How does a small helical protein hold on to a surface where greasy side chains sit among charged ones? The binder has to cover the nonpolar atoms without stranding the nearby charges away from water or a partner. That is the problem posed by this site on a GNAT family acetyltransferase from Lachnospiraceae.

The target sequence is: MIDRENFININFLKKEIFTGSLNGMRYRIKKEVTEGEEPITSLLVTIWPHPYNFASTEDSLKVNKEFEFTKGGVKEAADWLNQSYIEKKEYWKQACIWNVLKE

The starting design, a minibinder of 64 residues, is: SEFMKEFNEIKRIVEDKNYTKKSLFKALEKLIDLMFEYGMKDPEKASLAGDLKEEIREKWKALN

Co-folded model of the target and the binder:
Amino acid sequence: MIDRENFININFLKKEIFTGSLNGMRYRIKKEVTEGEEPITSLLVTIWPHPYNFASTEDSLKVNKEFEFTKGGVKEAADWLNQSYIEKKEYWKQACIWNVLKE
Amino acid sequence: SEFMKEFNEIKRIVEDKNYTKKSLFKALEKLIDLMFEYGMKDPEKASLAGDLKEEIREKWKALN
């Protein structure tokens, strides 16, 4: 499980996109800025299954969720990643197993 | 440690000279659960898990 207290430094996310995985569940975290009179900055988190990267994965396989651009938002993102893995554990494990054993 | 106990149990399955596709698949399932449980932040534990995963992959290929 991701440790919510030691996930990602919010300052890194000001400038960079973070990618990682929980076994067969790949994820991407980036800064998002809304359009409009008062732009809002948020964390956009995307999850999808192995084996392909973000760009090569069908959008129908991607799930997105937004969080506040704060240390608390990073903690909530960590919780959501863990919960997303646990809720569909067999789906993600099968993607992981397939990626290891293909070839 | 608790990690090492679980890891060595899985390793014993993989290192059994009578391993099969079925036993390797089960070992991989157990290893995936172990990797999630411990989060793989410890470099030594991550290396051990990665090496065993690669060994499972190699043995699986050899049976095919």

Every complex described here is a computed model, and every binding outcome is a prediction rather than a measurement.

At the start, the binder's second helix lies along the target's K93, C96 and I97 and reaches M1 and N23, while its third helix meets the target's V100, L101 and E103. Each variant is made from, and compared with, the best design so far, called the reference.

What happens with K to E at position 53, where the lysine of the binder's third helix rests against the target's V100? Predicted affinity decreases sharply, and the model cannot place the variant with confidence. Glutamate has a shorter hydrocarbon stem to lay on valine and carries the opposite charge, and either difference could be responsible.

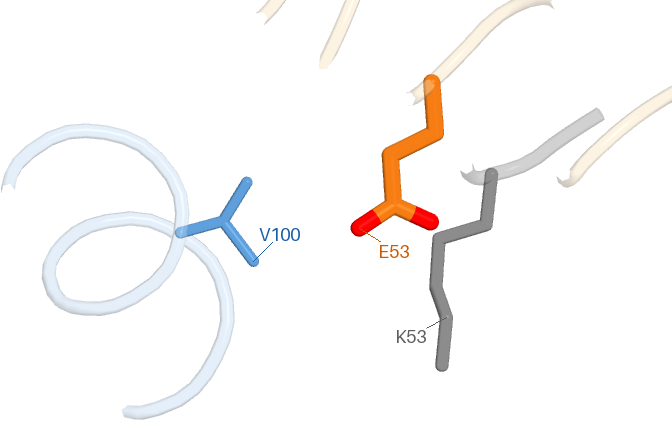
K to E at binder position 53 beside the target's V100, with the old side chain gray, the new one orange and the target residue blue. Here and below, any dashes link polar atoms that lie close in one sampled model; only those that persist from model to model count as bonds in the text.

Does A to S at position 46 matter, given that this third-helix alanine has no lasting contact with the target? The variant is less likely to bind, by the model, and its placement becomes uncertain. Contacts do not explain this, though serine's lower preference for helices may play a part.

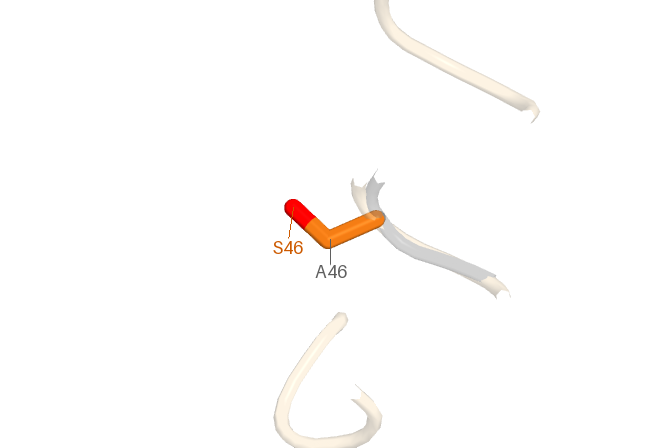
A to S at binder position 46, with the variant laid onto the earlier design's pose.

How does the design respond to R to M at position 57, where another third-helix side chain leans on the target's V100? There is a large decrease in predicted affinity, and no reliable arrangement of the two proteins emerges. Methionine could cover a valine, so nonpolar surface alone seems insufficient here. Arginine's reach or its charged, hydrogen-bonding tip probably matters too.

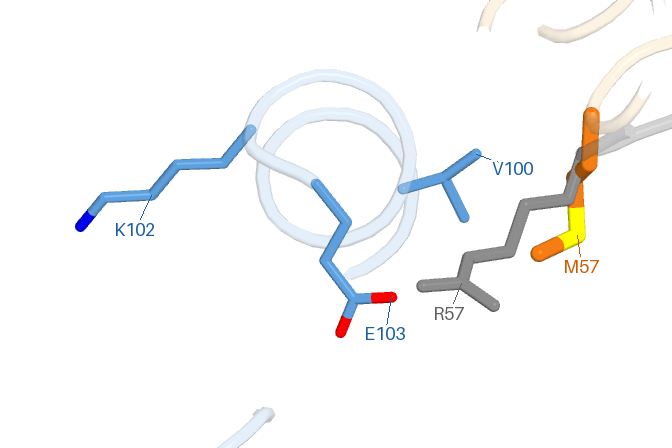
R to M at binder position 57, with the target's V100, K102 and E103.

What about S to K at position 47, a third-helix site with no consistent hold on the target? Predicted affinity is essentially unchanged, and the starting design remains the reference. The lysine finds no regular partner on the target either, so its charge is probably left to the solvent.

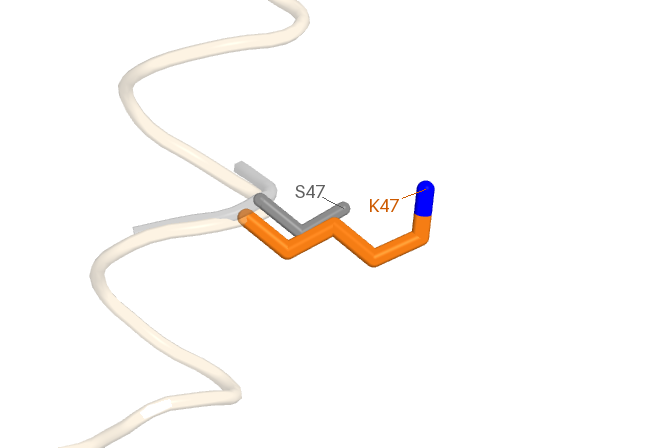
S to K at binder position 47, with no target residue close enough to be drawn.

What follows from W to L at position 60, where the tryptophan of the third helix covers the target's L101? By the model, the variant is far less likely to bind, and it has no well-defined position on the target. Both residues are hydrophobic, which suggests that the smaller leucine cannot replace the broad face of the indole ring.

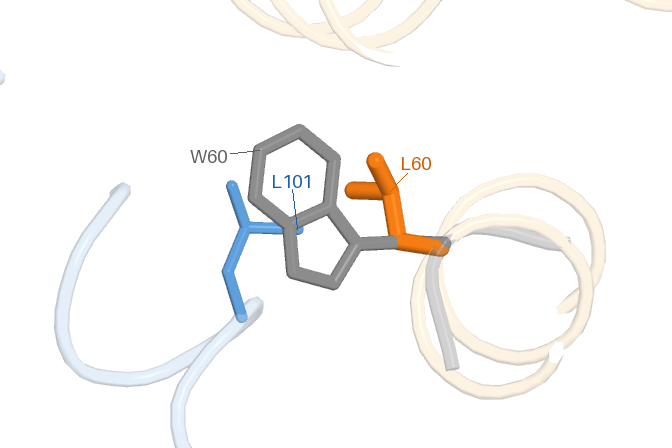
W to L at binder position 60 near the target's L101, with the variant laid onto the earlier design's pose.

In the second helix, what does I to W at position 32 do? The isoleucine sits among the target's N23, K93, C96 and I97, and its backbone forms a hydrogen bond to N23. Predicted affinity decreases. The tryptophan bonds to the backbone of N23 and reaches the target's Y85, K89 and W92, but leaves I97. The binder's F36 meanwhile gains contact with K89 but loses the target's M1 and L22, including its backbone hydrogen bond with M1. The bulky ring appears to win its new contacts by disturbing more useful ones.

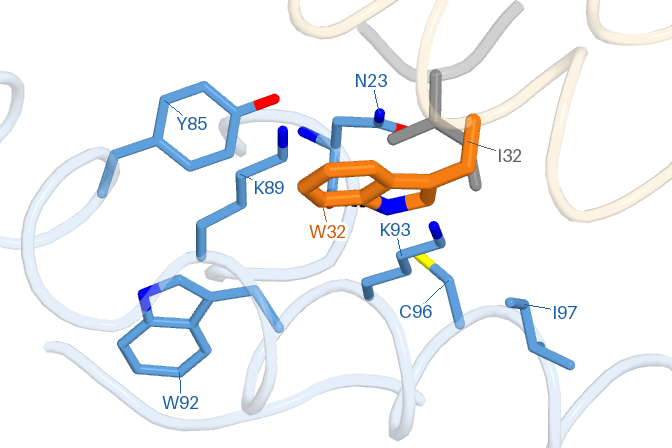
I to W at binder position 32, among the target's N23, Y85, K89, W92, K93, C96 and I97.

And E to I at position 29, where a second-helix glutamate only grazes the target's K93 and I97? The model rates this variant less likely to bind. The isoleucine merely brushes I97, and the binder shifts. Its F36 picks up the target's N23, K89 and W92, while its F25 loses I97 and its I32 loses both the packing and the hydrogen bond with N23. The added nonpolar surface apparently buries too little to make up for this.

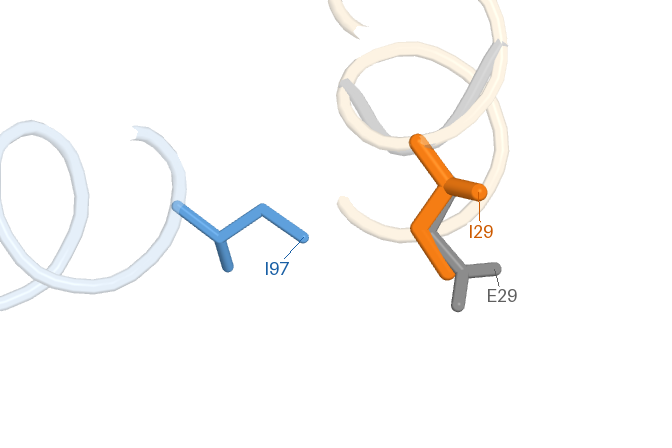
E to I at binder position 29 near the target's I97, with the old binder laid onto the new pose.

What comes of F to W at position 25, whose ring extends from the second helix onto the target's I97? Predicted affinity decreases, and the variant's placement is too uncertain for its contacts to be read. The larger ring may be awkward to fit at this spot.

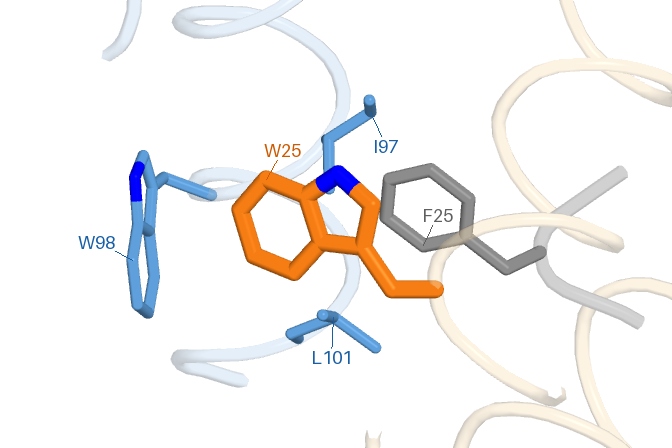
F to W at binder position 25, with the target's I97, W98 and L101.

What comes of F to Y at position 25, starting from that same phenylalanine on the target's I97? Predicted affinity increases, and this variant becomes the reference. Tyrosine keeps the contact with I97, adds the target's L101 and forms a hydrogen bond to Q94. A ring with a polar tip seems to suit this border between nonpolar and polar surface.

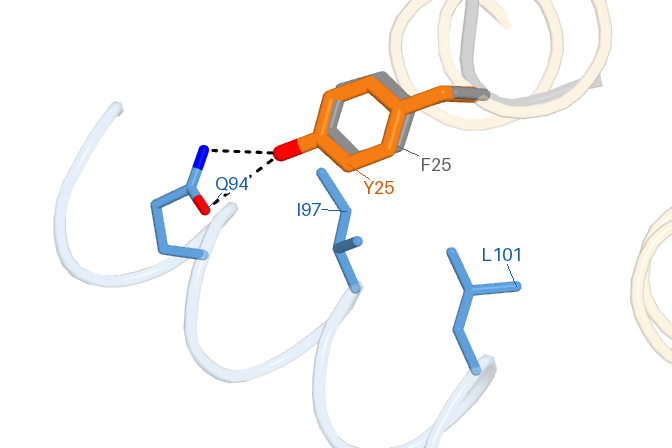
F to Y at binder position 25, with the target's Q94, I97 and L101.

How does K to D at position 41 fare, when this loop lysine forms a salt bridge with the target's D3 in the reference? The variant is more likely to bind, by the model, so D41 joins Y25 in a new reference. The aspartate has no regular partner on the target, and the contacts do not explain the gain. It may suit the shape of the loop or the binder's own charge balance.

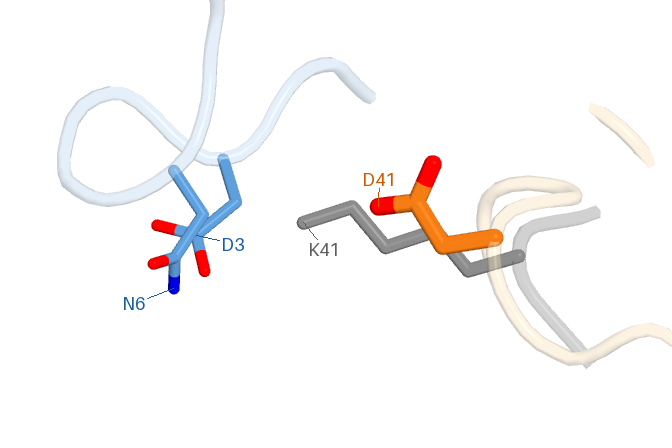
K to D at binder position 41, with the target's D3 and N6.

What is the effect of D to R at position 33, where a second-helix aspartate makes salt bridges with the target's K89 and K93? Predicted affinity decreases steeply, and the model no longer settles on a trustworthy complex. Arginine would bring a positive charge up to those lysines, probably turning attraction into repulsion.

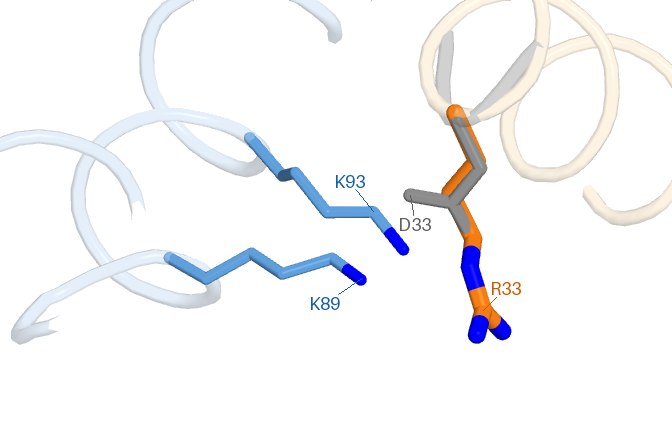
D to R at binder position 33 near the target's K89 and K93, with the variant laid onto the earlier design's pose.

With Y25 and D41 in the binder, what does K to E at position 53 do, the lysine still lying on the target's V100? The variant is again far less likely to bind, by the model, and cannot be placed reliably. The gains elsewhere do not appear to make up for what this lysine supplies.

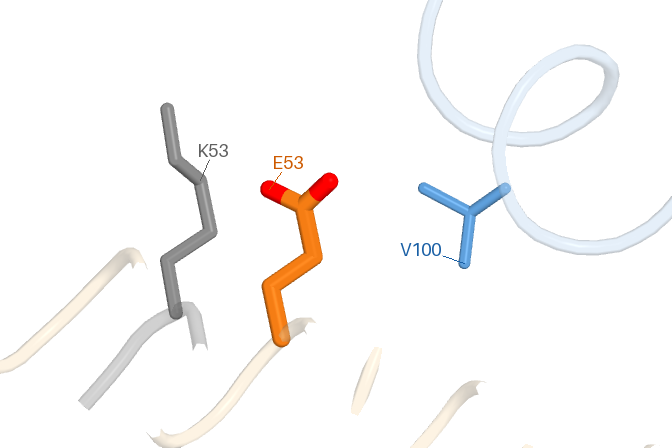
K to E at binder position 53, next to the target's V100.

What about I to L at position 32, which moves a methyl branch on the residue that meets the target's N23, K93, C96 and I97? Predicted affinity increases, and the reference now carries Y25, L32 and D41. Leucine touches the same residues and keeps the backbone hydrogen bond to N23, while the binder's D33 loses its salt bridge with K89. The contacts therefore offer no clear reason. Leucine favors helices more than isoleucine does, and it may fit more comfortably without adding the bulk of tryptophan.

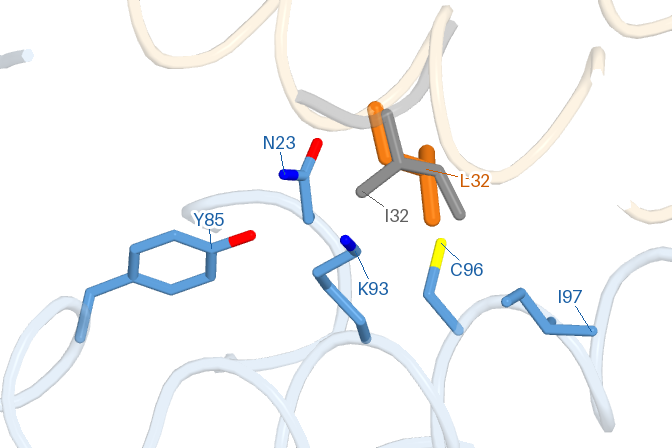
I to L at binder position 32, among the target's N23, Y85, K93, C96 and I97.

Where does K to E at position 53 lead in this reference, whose lysine also touches the target's V100? Once more there is a large decrease in predicted affinity, with no dependable complex. The same result in three backgrounds suggests that the cause lies with this position itself.

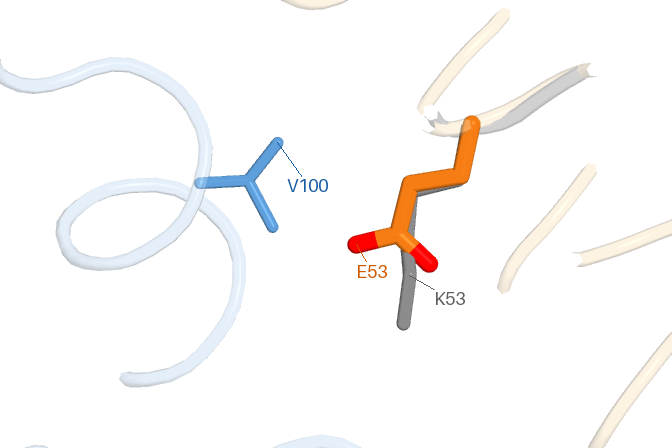
K to E at binder position 53 near the target's V100, with the variant laid onto the earlier design's pose.

What does E to I at position 29 do now that the glutamate lies close to a like charge, the target's E90? By the model, the variant is much less likely to bind, and its position on the target is uncertain. Removing a possible repulsion might be expected to help, so the contacts do not account for this. Both attempts suggest that a branched, nonpolar residue is poorly suited to this edge of the interface.

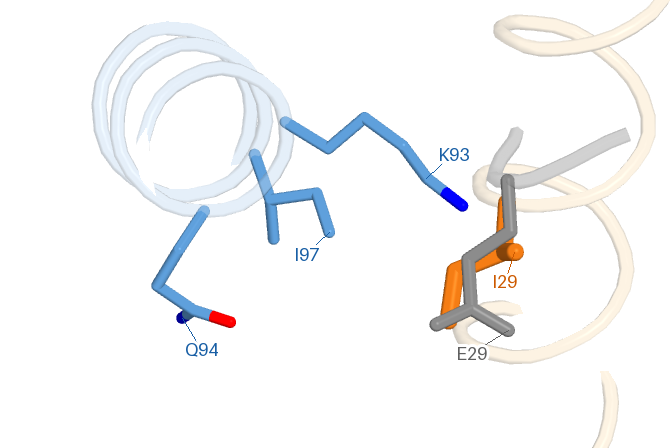
E to I at binder position 29, with the target's K93, Q94 and I97.

How about Y to K at position 25, where tyrosine bonds to the target's Q94 and lies against I97 and L101? Predicted affinity holds about level, and the reference keeps its tyrosine. Lysine retains only the contact with I97, while the binder's E29 comes to rest on I97 and is no longer close to the target's E90. The hydrogen bond to Q94 thus seems dispensable, perhaps because lysine also offers a nonpolar stem with a polar tip, or because the change at E29 compensates.

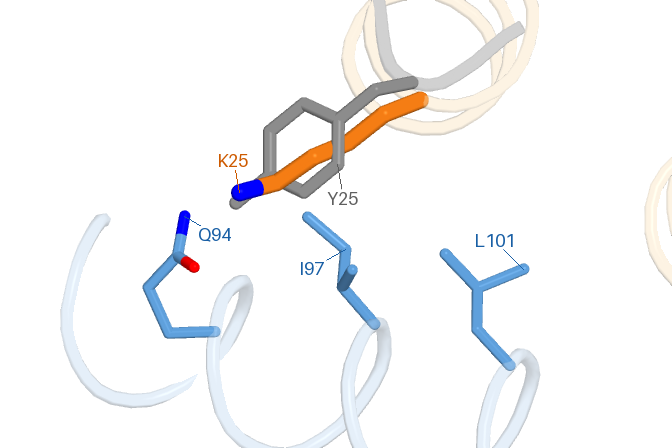
Y to K at binder position 25, with the target's Q94, I97 and L101.

And Y to F at position 25, which takes the hydroxyl from that same tyrosine beside the target's Q94, I97 and L101? Predicted affinity decreases. Phenylalanine still touches I97, but the bond to Q94 and the contact with L101 are gone. This agrees with the earlier comparison of the two rings and supports the inference that a polar tip helps here.

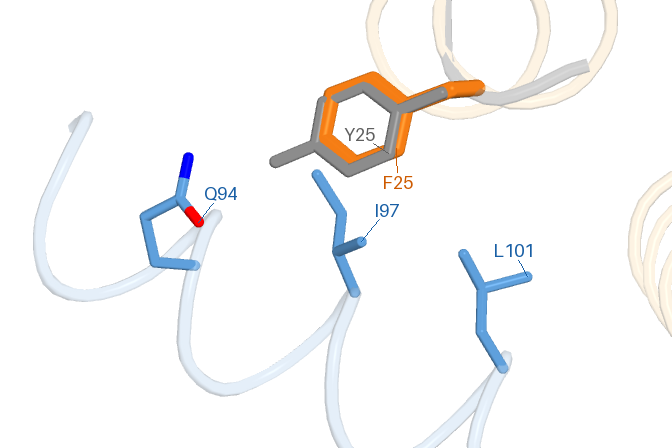
Y to F at binder position 25, with the target's Q94, I97 and L101.

The best design overall combines F to Y at position 25, I to L at position 32 and K to D at position 41. By the model, it is far more likely to bind than the starting design, and its interface is predicted with confidence.

Its sequence is: SEFMKEFNEIKRIVEDKNYTKKSLYKALEKLLDLMFEYGMDDPEKASLAGDLKEEIREKWKALN

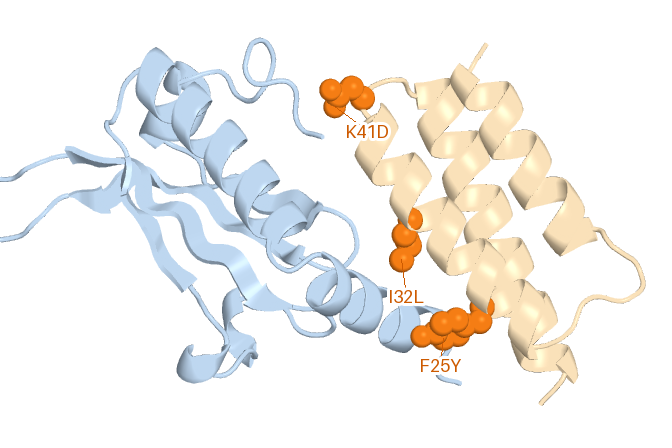
The whole final complex, with the target pale blue, the binder pale orange and the side chains that differ from the start as orange spheres.

What, then, does this target want from a binder? The predictions favor a helix that lays nonpolar side chains along the target's C96, I97, V100 and L101. At binder position 32, leucine does better than isoleucine, and tryptophan does worse. Position 25 favors a nonpolar body with a polar end, as in tyrosine or lysine, over phenylalanine or tryptophan. The binder's L28 covers the target's I97, V100 and L101, and its F36 meets M1, L22, Y85 and I86, although no variant tests either position.

On the neighboring helix, the predictions favor keeping the binder's long, positive K53 and R57 over the target's V100, and its large W60 ring over L101. In the final model, R57 and W60 also form hydrogen bonds to the backbone of those same target residues. Glutamate at 53, methionine at 57 and leucine at 60 each carry a large predicted cost.

Around this core, the predictions favor aspartate at binder position 33, facing the target's K93, and aspartate over lysine in the loop at position 41. They are indifferent between serine and lysine at 47, and they argue against arginine at 33, isoleucine at 29 and serine at 46.